The starting design is a 126-residue nanobody that has no well-defined position on its target, a nucleotidyltransferase. All structures and binding effects described here are computed, not measured.

Target sequence: MKRSFEDYLNDIMEAITAIEAFTMGMTKENFISDLKTVYATRKALEIIGEAAKKIPASFKNKHKEVPWKEIAGMRDVLVHEYFGVDLDVVWKTVQQDIPVLKSLFLRLLNNFKAE

Starting design: EVQLVESGGGLVQPGGSLRLSCAASGFEFSSYFMSWVRQAPGKGLEWIGRILGYTLKNYNPSLKSLVTISRDNSKNTLYLQMNSLRAEDTATYYCARSLLAPETDAEEILYALEYWGQGTTVTVSS

The two are predicted to dock like this:
Amino acid sequence: MKRSFEDYLNDIMEAITAIEAFTMGMTKENFISDLKTVYATRKALEIIGEAAKKIPASFKNKHKEVPWKEIAGMRDVLVHEYFGVDLDVVWKTVQQDIPVLKSLFLRLLNNFKAE
Amino acid sequence: EVQLVESGGGLVQPGGSLRLSCAASGFEFSSYFMSWVRQAPGKGLEWIGRILGYTLKNYNPSLKSLVTISRDNSKNTLYLQMNSLRAEDTATYYCARSLLAPETDAEEILYALEYWGQGTTVTVSS
């Protein structure tokens, strides 16, 4: 069975929710010293970017309130792992970008299901 | 009401650096793309870049080596750092709030900007 674009939207929300759970109650110092959490968080961020790329342009054009290009580009920040991953960047992404994305995708999913 | 106030412009020598600020009020700042746009004397508008969060930003490719956009959501302030300034960077610099758009084409982004500041003027001259 092939995946629908709705499945990719749900993947994004699941990844956002997972990142929140993984990092709940942590300080930056706790986060950067917890390799399991760092790895899981990086993977979840990759899933968000990959799923966003697979959503059709026709859907994206109907939902201009979501920064689709910038979300897909978020993964590219994480690809710098050949020169080491800047854990400060990962932490700031979690703290500053994830809450905004959560709000946007919650509104998107609520509106989509109501249609 | 939405208000955007730019500051930090002035006279700077070639090769110099300058940091512009944009104070925002009247809306939930953290929820919007903010853009920097400039207009050189006698020229059209040139989109510089936009930012929504820490890594959710994009730049005009012709300018991305010269500028850095950042924001501080706790202060409702948008910033533009410019380095290695040249005479051709002389312009009025505007901050603007975007309607969100799916493309980063500079012309399409400019048409998505609904609220603009009054601008701050940067003059690069020896």

Residues are numbered sequentially along each chain, not by an antibody scheme. Every swap is made in the binder, on the running best.

## Step 1: positions 54 and 55

Two swaps alter CDR2: Y to A at position 54 and T to V at position 55. Neither old residue has a reliable partner. The pair appears beneficial to predicted binding and becomes the running best.

A54 now rests on target K92, its backbone hydrogen-bonding to Q96 and D97. V55 lies against target M74, V77, L78 and T93 and adds a backbone bond to D97. Less bulk beside a more hydrophobic side chain may let the loop settle against the helices, though neither swap is tested alone.

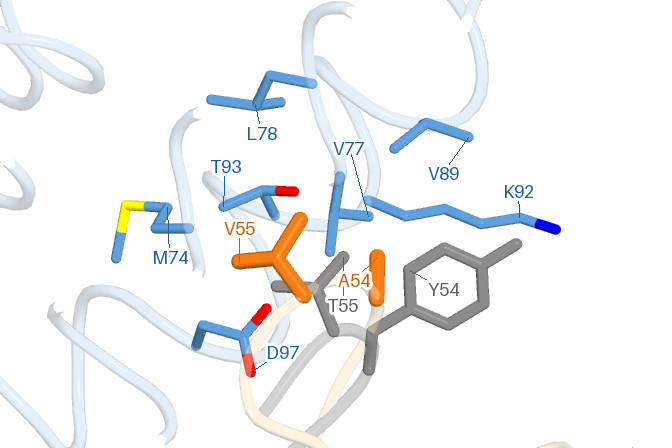
Y to A at position 54 and T to V at position 55, with old side chains gray, new ones orange, and target residues including M74, V77, K92 and D97 blue. Each close-up shows one of several predicted models, with close polar atoms joined by dashes; the discussion ignores those that don't recur across predictions.

## Step 2: positions 50, 52, 56 and 104

This step combines R to H at position 50, L to Y at 52, L to R at 56 and T to Y at 104. R50 forms a salt bridge with target E70, L52 meets target V100, and L56 lies among target E70, I71, D97 and L101. T104, in CDR3, has no lasting partner.

In the running best, the set seems strongly unfavorable to modelled binding and is dropped. No reliable placement remains, perhaps because a salt bridge and two hydrophobic contacts are disturbed together.

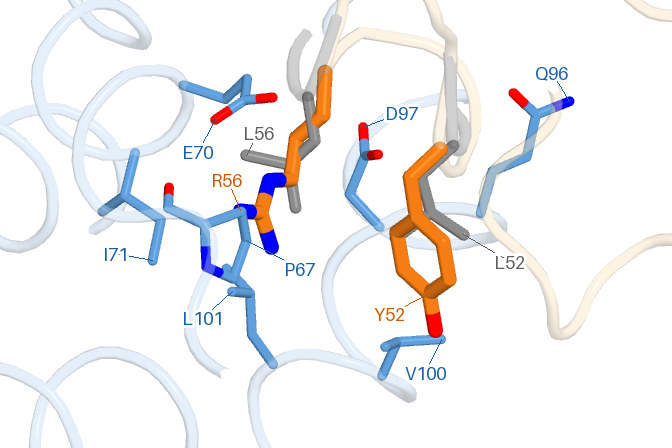
L to Y at position 52 and L to R at position 56, with target E70, I71, V100 and L101.

## Step 3: position 101

A to L at position 101 enlarges a CDR3 residue resting on target E65. The prediction is a probably neutral change, and alanine stays. Leucine only grazes E65, so its extra hydrophobic surface apparently finds little use.

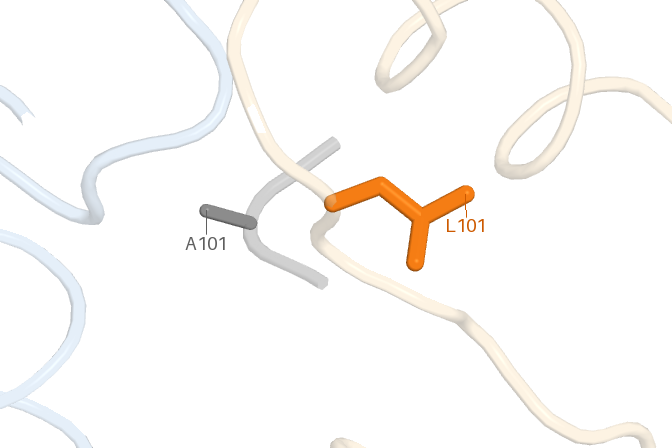
A to L at position 101, with no target residue near enough to draw.

## Step 4: position 54

A to D at position 54 changes the residue that touches target K92 and bonds through its backbone to Q96 and D97. The swap appears highly detrimental to predicted binding and is discarded. The binder loses its defined position, plausibly because aspartate crowds a close approach and brings negative charge beside target D97.

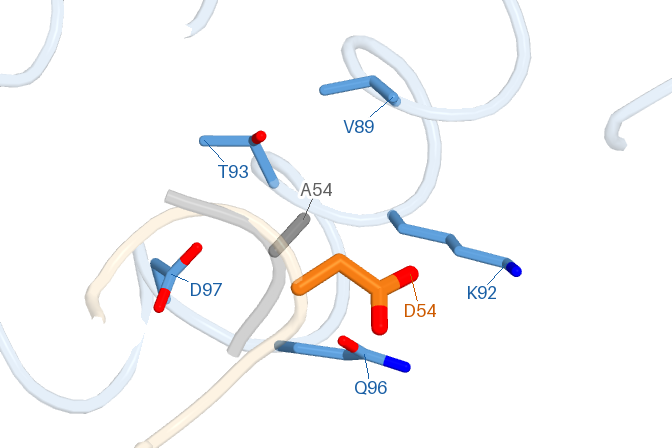
A to D at position 54, with target K92, T93, Q96 and D97.

## Step 5: positions 52 and 103

L to N at position 52 accompanies E to R at position 103. The old residues contact target V100 and K64, respectively. It seems that the pair is very unfavorable to computed binding, and the running best stands.

The variant cannot be placed reliably. Asparagine may suit the valine poorly and arginine may repel the lysine, but the effects are not separated.

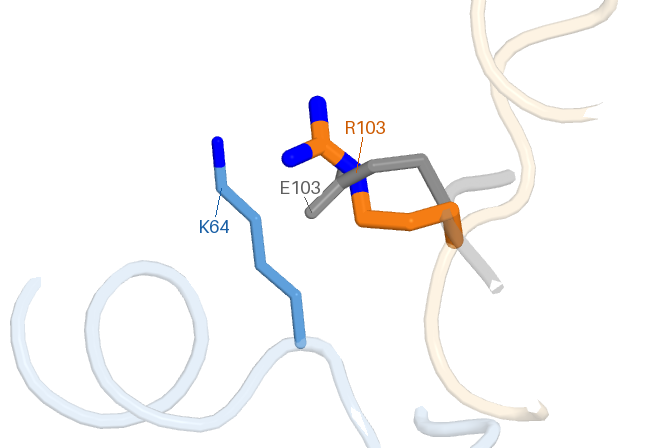
E to R at position 103, with target K64.

## Step 6: positions 56 and 104

L to R at position 56 is paired with T to N at position 104. L56 contacts target E70, I71, D97 and L101, while T104 has no consistent contact. The modelled result is probably a much worse binder and is not kept.

No clear arrangement emerges. Despite the nearby acids, arginine may be a poor substitute for leucine against target I71 and L101.

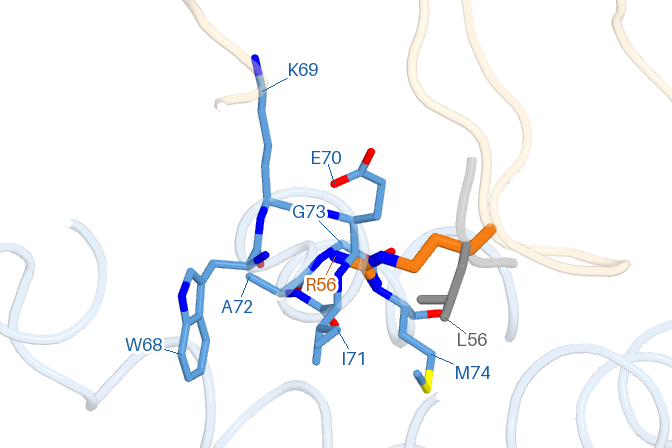
L to R at position 56, with target K69, E70, I71 and M74.

## Step 7: positions 30, 55, 57 and 101

The swaps are S to Y at position 30 in CDR1, V to I at 55, K to R at 57 and A to L at 101. S30 and K57 brush target V100 and E70, respectively. V55 occupies the patch around target V77, and A101 meets target E65.

The combination appears detrimental to predicted binding and is set aside. Its placement is uncertain. Since the swap at 101 is neutral alone, suspicion falls on the others, including the larger residue at 55.

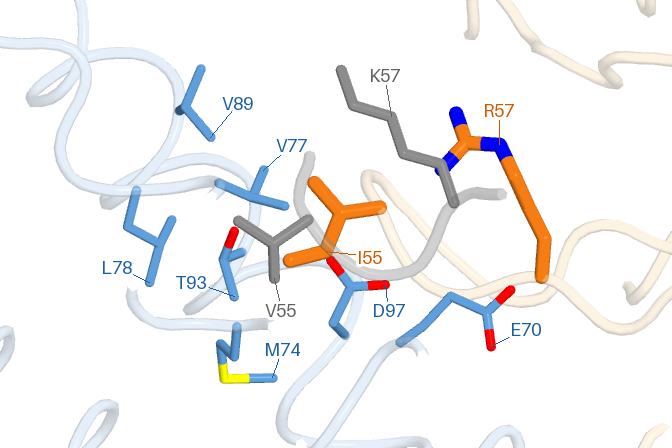
V to I at position 55 and K to R at position 57, with target E70, M74, V77 and L78.

## Step 8: position 58

N to K at position 58 replaces a CDR2 residue lying against target E70. The swap seems favorable to modelled binding and joins the running best. K58 makes only slight contact with E70, so packing does not explain the gain. Longer-range attraction between opposite charges might.

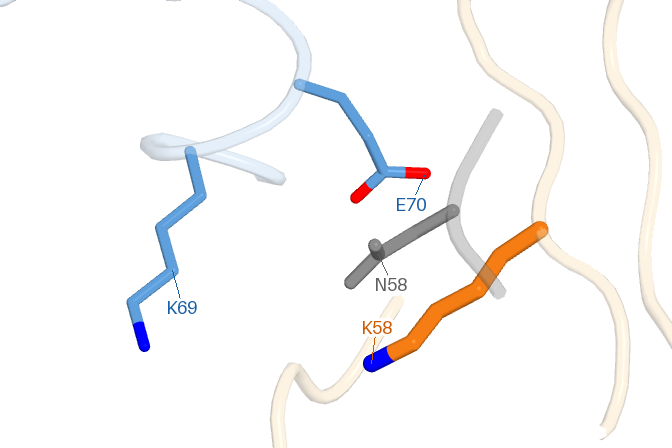
N to K at position 58, with target K69 and E70.

## Step 9: positions 30, 57, 102 and 104

This step makes S to K at position 30, K to R at 57, P to N at 102 and T to D at 104. The first three old residues lightly touch target V100, E70 and K64, respectively, and T104 has no regular partner. By prediction this is probably a better binder, and all four swaps carry forward.

N102 sits more closely on target K64, and D104 forms a salt bridge with target K69, while K30 and R57 remain marginal. Binder L100 takes over from A101 against target P67. The new contacts suggest a better CDR3 fit, without singling out one swap.

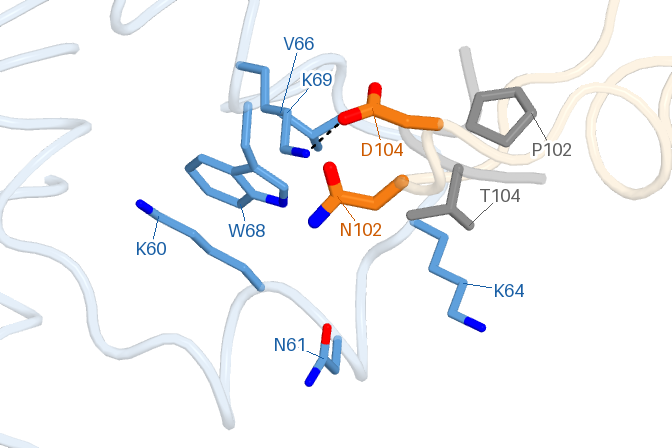
P to N at position 102 and T to D at position 104, with target K64, V66 and K69.

## Step 10: positions 31, 54, 57 and 102

S to G at position 31 comes with A to N at 54, R to K at 57 and N to S at 102. S31 and R57 skim target V100 and E70. A54 engages target K92, Q96 and D97, and N102 rests on target K64.

The set appears strongly detrimental to computed binding and is rejected. The binder has no settled position. As with aspartate, position 54 may lack room for asparagine, although the other swaps could contribute.

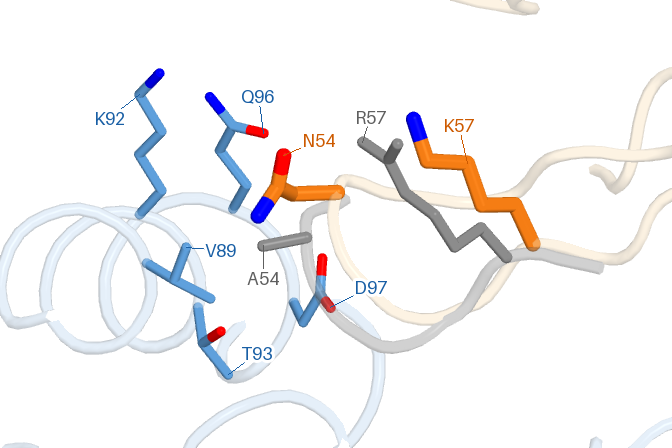
A to N at position 54 and R to K at position 57, with target K92, Q96 and D97.

## Step 11: position 101

A to K at position 101 alters a residue that now just reaches target K64. Placed in the running best, it seems unfavorable to predicted binding, so alanine remains. The contact stays slight. Repulsion between the lysines is a plausible cause, consistent with the earlier tolerance of uncharged leucine.

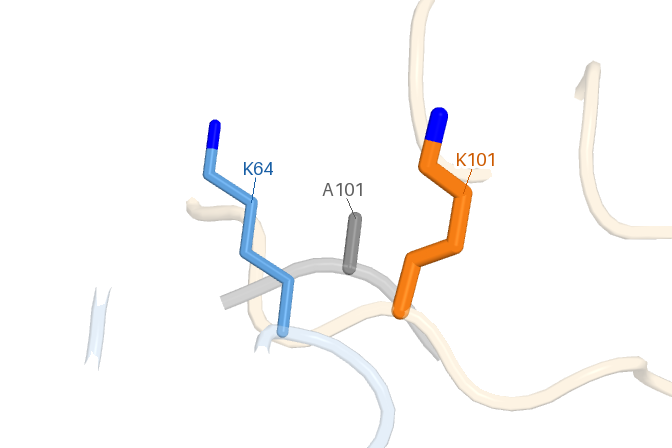
A to K at position 101, with target K64.

## Step 12: positions 30 and 56

The swaps are K to L at position 30 and L to W at position 56. K30 grazes target V100, whereas L56 contacts target P67, E70, D97 and L101, with a backbone bond to D97. The computed result is probably a far worse binder and is dropped.

No dependable placement is found. Tryptophan is hydrophobic but may be too bulky to keep the backbone close to target D97.

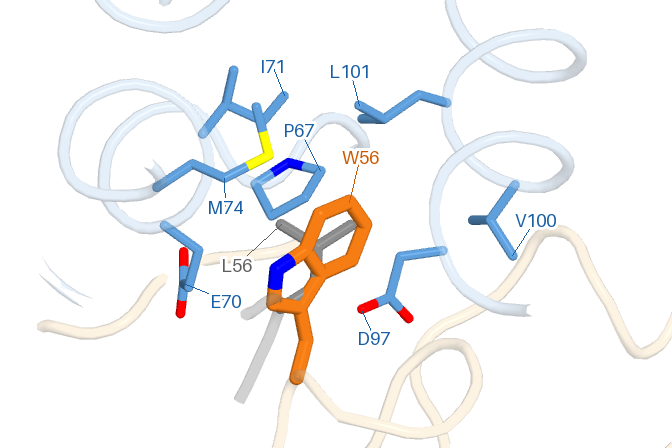
L to W at position 56, with target P67, E70, D97 and L101.

## Step 13: position 112

A to S at position 112 changes a CDR3 residue with no persistent target contact. It appears inconsequential for predicted binding and is not adopted. Serine finds no partner either, which likely explains the indifference.

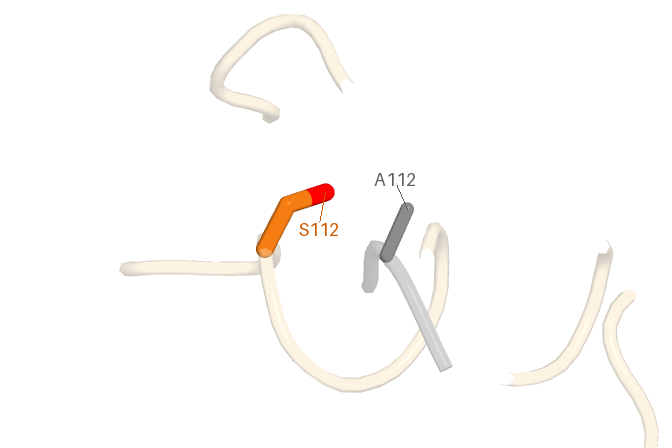
A to S at position 112, with no target residue close enough to show.

## Step 14: positions 101 and 102

A to Q at position 101 joins N to W at position 102. Both old residues meet target K64, A101 only faintly. It seems that the pair is highly unfavorable to modelled binding, and the running best is unchanged.

Q101 brushes target E65, and W102 brushes target K64 and E65. Binder R50 loses its salt bridge to target E70, and binder L100 its packing against target P67. The added bulk may shift the binder enough to weaken distant contacts.

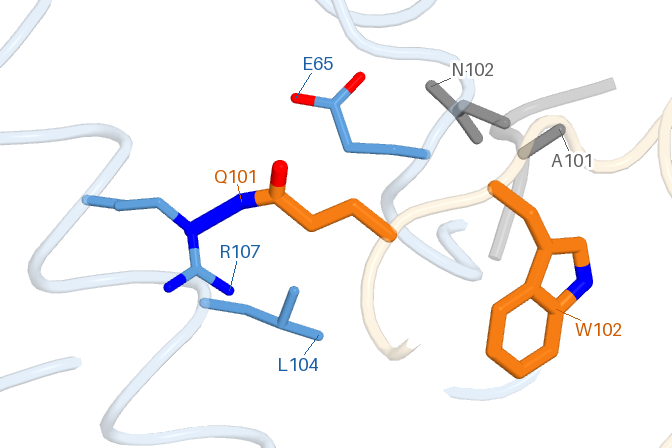
A to Q at position 101 and N to W at position 102, with target E65, L104 and R107.

## Step 15: positions 57 and 100

This step pairs R to K at position 57 with L to F at position 100. R57 lightly touches target E70, and L100 lies along the target loop at E65, V66 and P67. The prediction points to a much worse binder, and neither swap is kept.

The arrangement becomes uncertain. A rigid ring may fit this loop less well than leucine, though the loss of arginine could also matter.

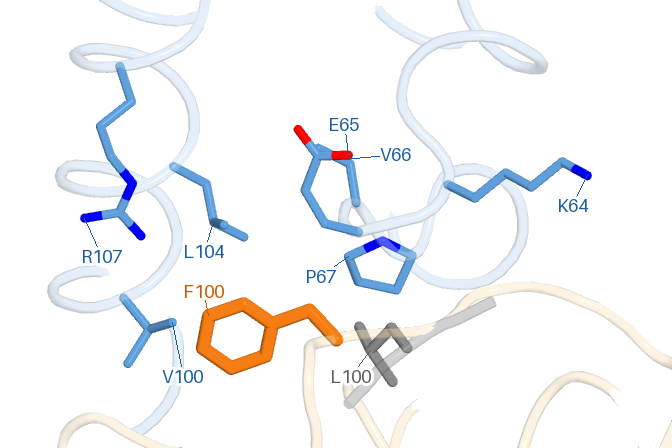
L to F at position 100, with target K64, E65, V66 and P67.

## Step 16: positions 50, 52, 53 and 55

CDR2 receives R to K at position 50, L to V at 52, G to N at 53 and V to L at 55. R50 pairs with target E70, and L52 meets target V100. The G53 and V55 backbones bond to target D97, and V55 also contacts target M74, V77 and T93.

The set appears severely detrimental to computed binding and is discarded. No defined complex results. Three swaps preserve chemical class, so exact shape, or the glycine, may be important here.

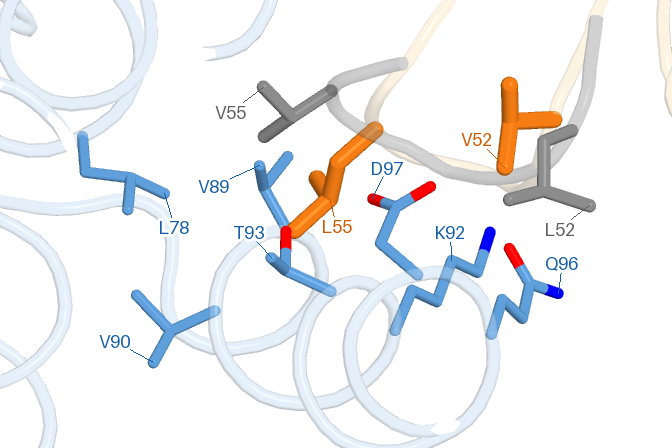
L to V at position 52 and V to L at position 55, with target L78, V89, T93 and D97.

## Step 17: positions 53 and 58

G to Y at position 53 is combined with K to T at position 58. G53 bonds through its backbone to target D97, and K58 skims target E70. In the running best, the pair seems very unfavorable to predicted binding and is left out.

The binder's position is unresolved. Tyrosine may obstruct the backbone's approach to target D97, while threonine removes the charge introduced in step 8.

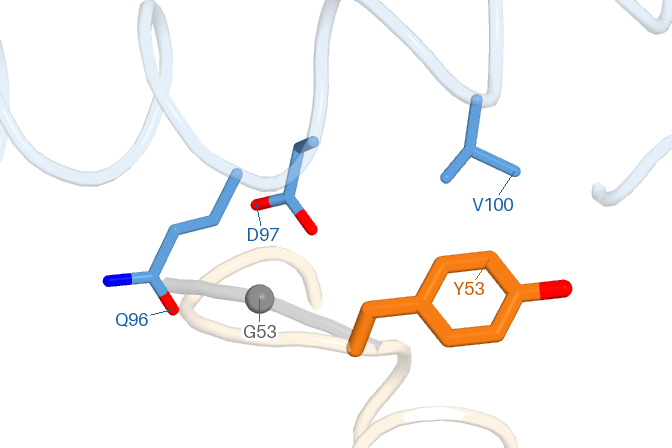
G to Y at position 53, with target Q96, D97 and V100.

## Step 18: positions 31 and 33

CDR1 receives S to N at position 31 and F to G at position 33. S31 grazes target V100, and F33 rests on target P67. The modelled result is probably a far better binder and becomes the running best.

N31 contacts target S103, and G33 just reaches target V100. Binder K30 and L52 gain packing against target P99 and P67, respectively, and R57 gains a backbone hydrogen bond to target E70. Meanwhile, V55 leaves target M74 and T93, and L56 leaves target P67. Removing the ring may let the binder reseat, but the asparagine's share cannot be separated.

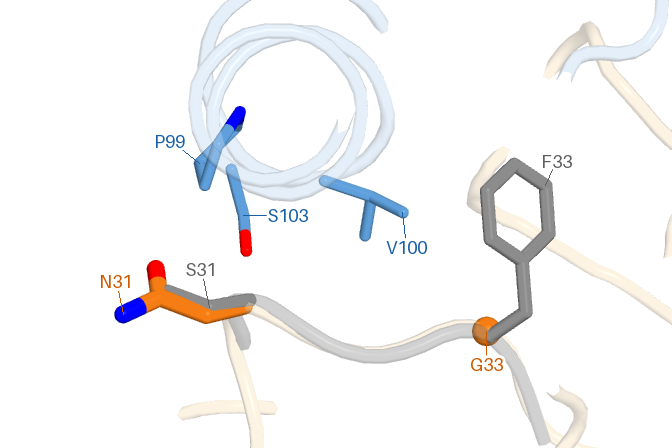
S to N at position 31 and F to G at position 33, with target P99, V100 and S103.

## The resulting design and the target's preferences

The step 18 design is the best overall, with a confidently modelled interface and far better predicted binding than the start. It carries the swaps from steps 1, 8, 9 and 18.

Final design: EVQLVESGGGLVQPGGSLRLSCAASGFEFKNYGMSWVRQAPGKGLEWIGRILGAVLRKYNPSLKSLVTISRDNSKNTLYLQMNSLRAEDTATYYCARSLLANEDDAEEILYALEYWGQGTTVTVSS

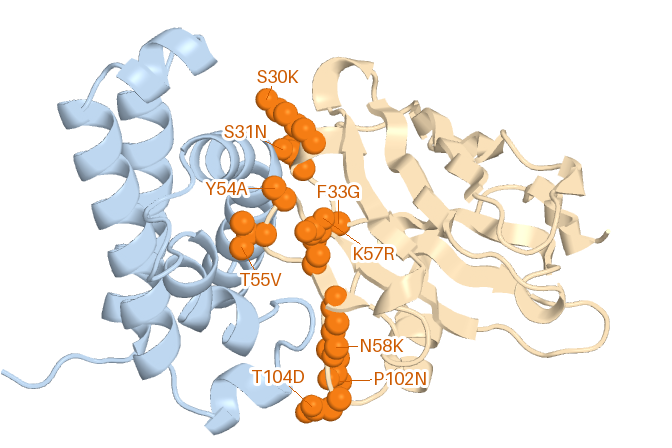
The whole final complex, with the target pale blue, the binder pale orange and side chains that differ from the start as orange spheres.

The predictions favor a compact CDR2 whose backbone, from G53 through L56, hydrogen-bonds to target D97. They favor small residues at binder positions 53 and 54 and moderate aliphatic ones nearby: L52 on target P67 and V100, V55 on target V77, and L56 against target I71 and L101. Positive residues at binder positions 50, 57 and 58 suit the surroundings of target E70, with R50 supplying the salt bridge.

Around this core, the favored CDR1 combines K30 and N31, against target P99 and S103, with glycine at 33. Framework R71 and N73 bond to target Q96 and Q95. In CDR3, L100, A101 and N102 follow the target loop from K64 to P67, the last two bonding backbone to backbone with K64. Acidic binder residues face the lysines: E108 pairs with target K64 and E103 rests on target K69, although the earlier D104 salt bridge is not among the final contacts.

The predictions argue most directly against aspartate at binder position 54 and lysine at 101. Less certainly, because the evidence comes from combined swaps, they disfavor enlarging positions 53 to 55, replacing the leucines at 52 and 56, and placing aromatic rings at 100 or 102.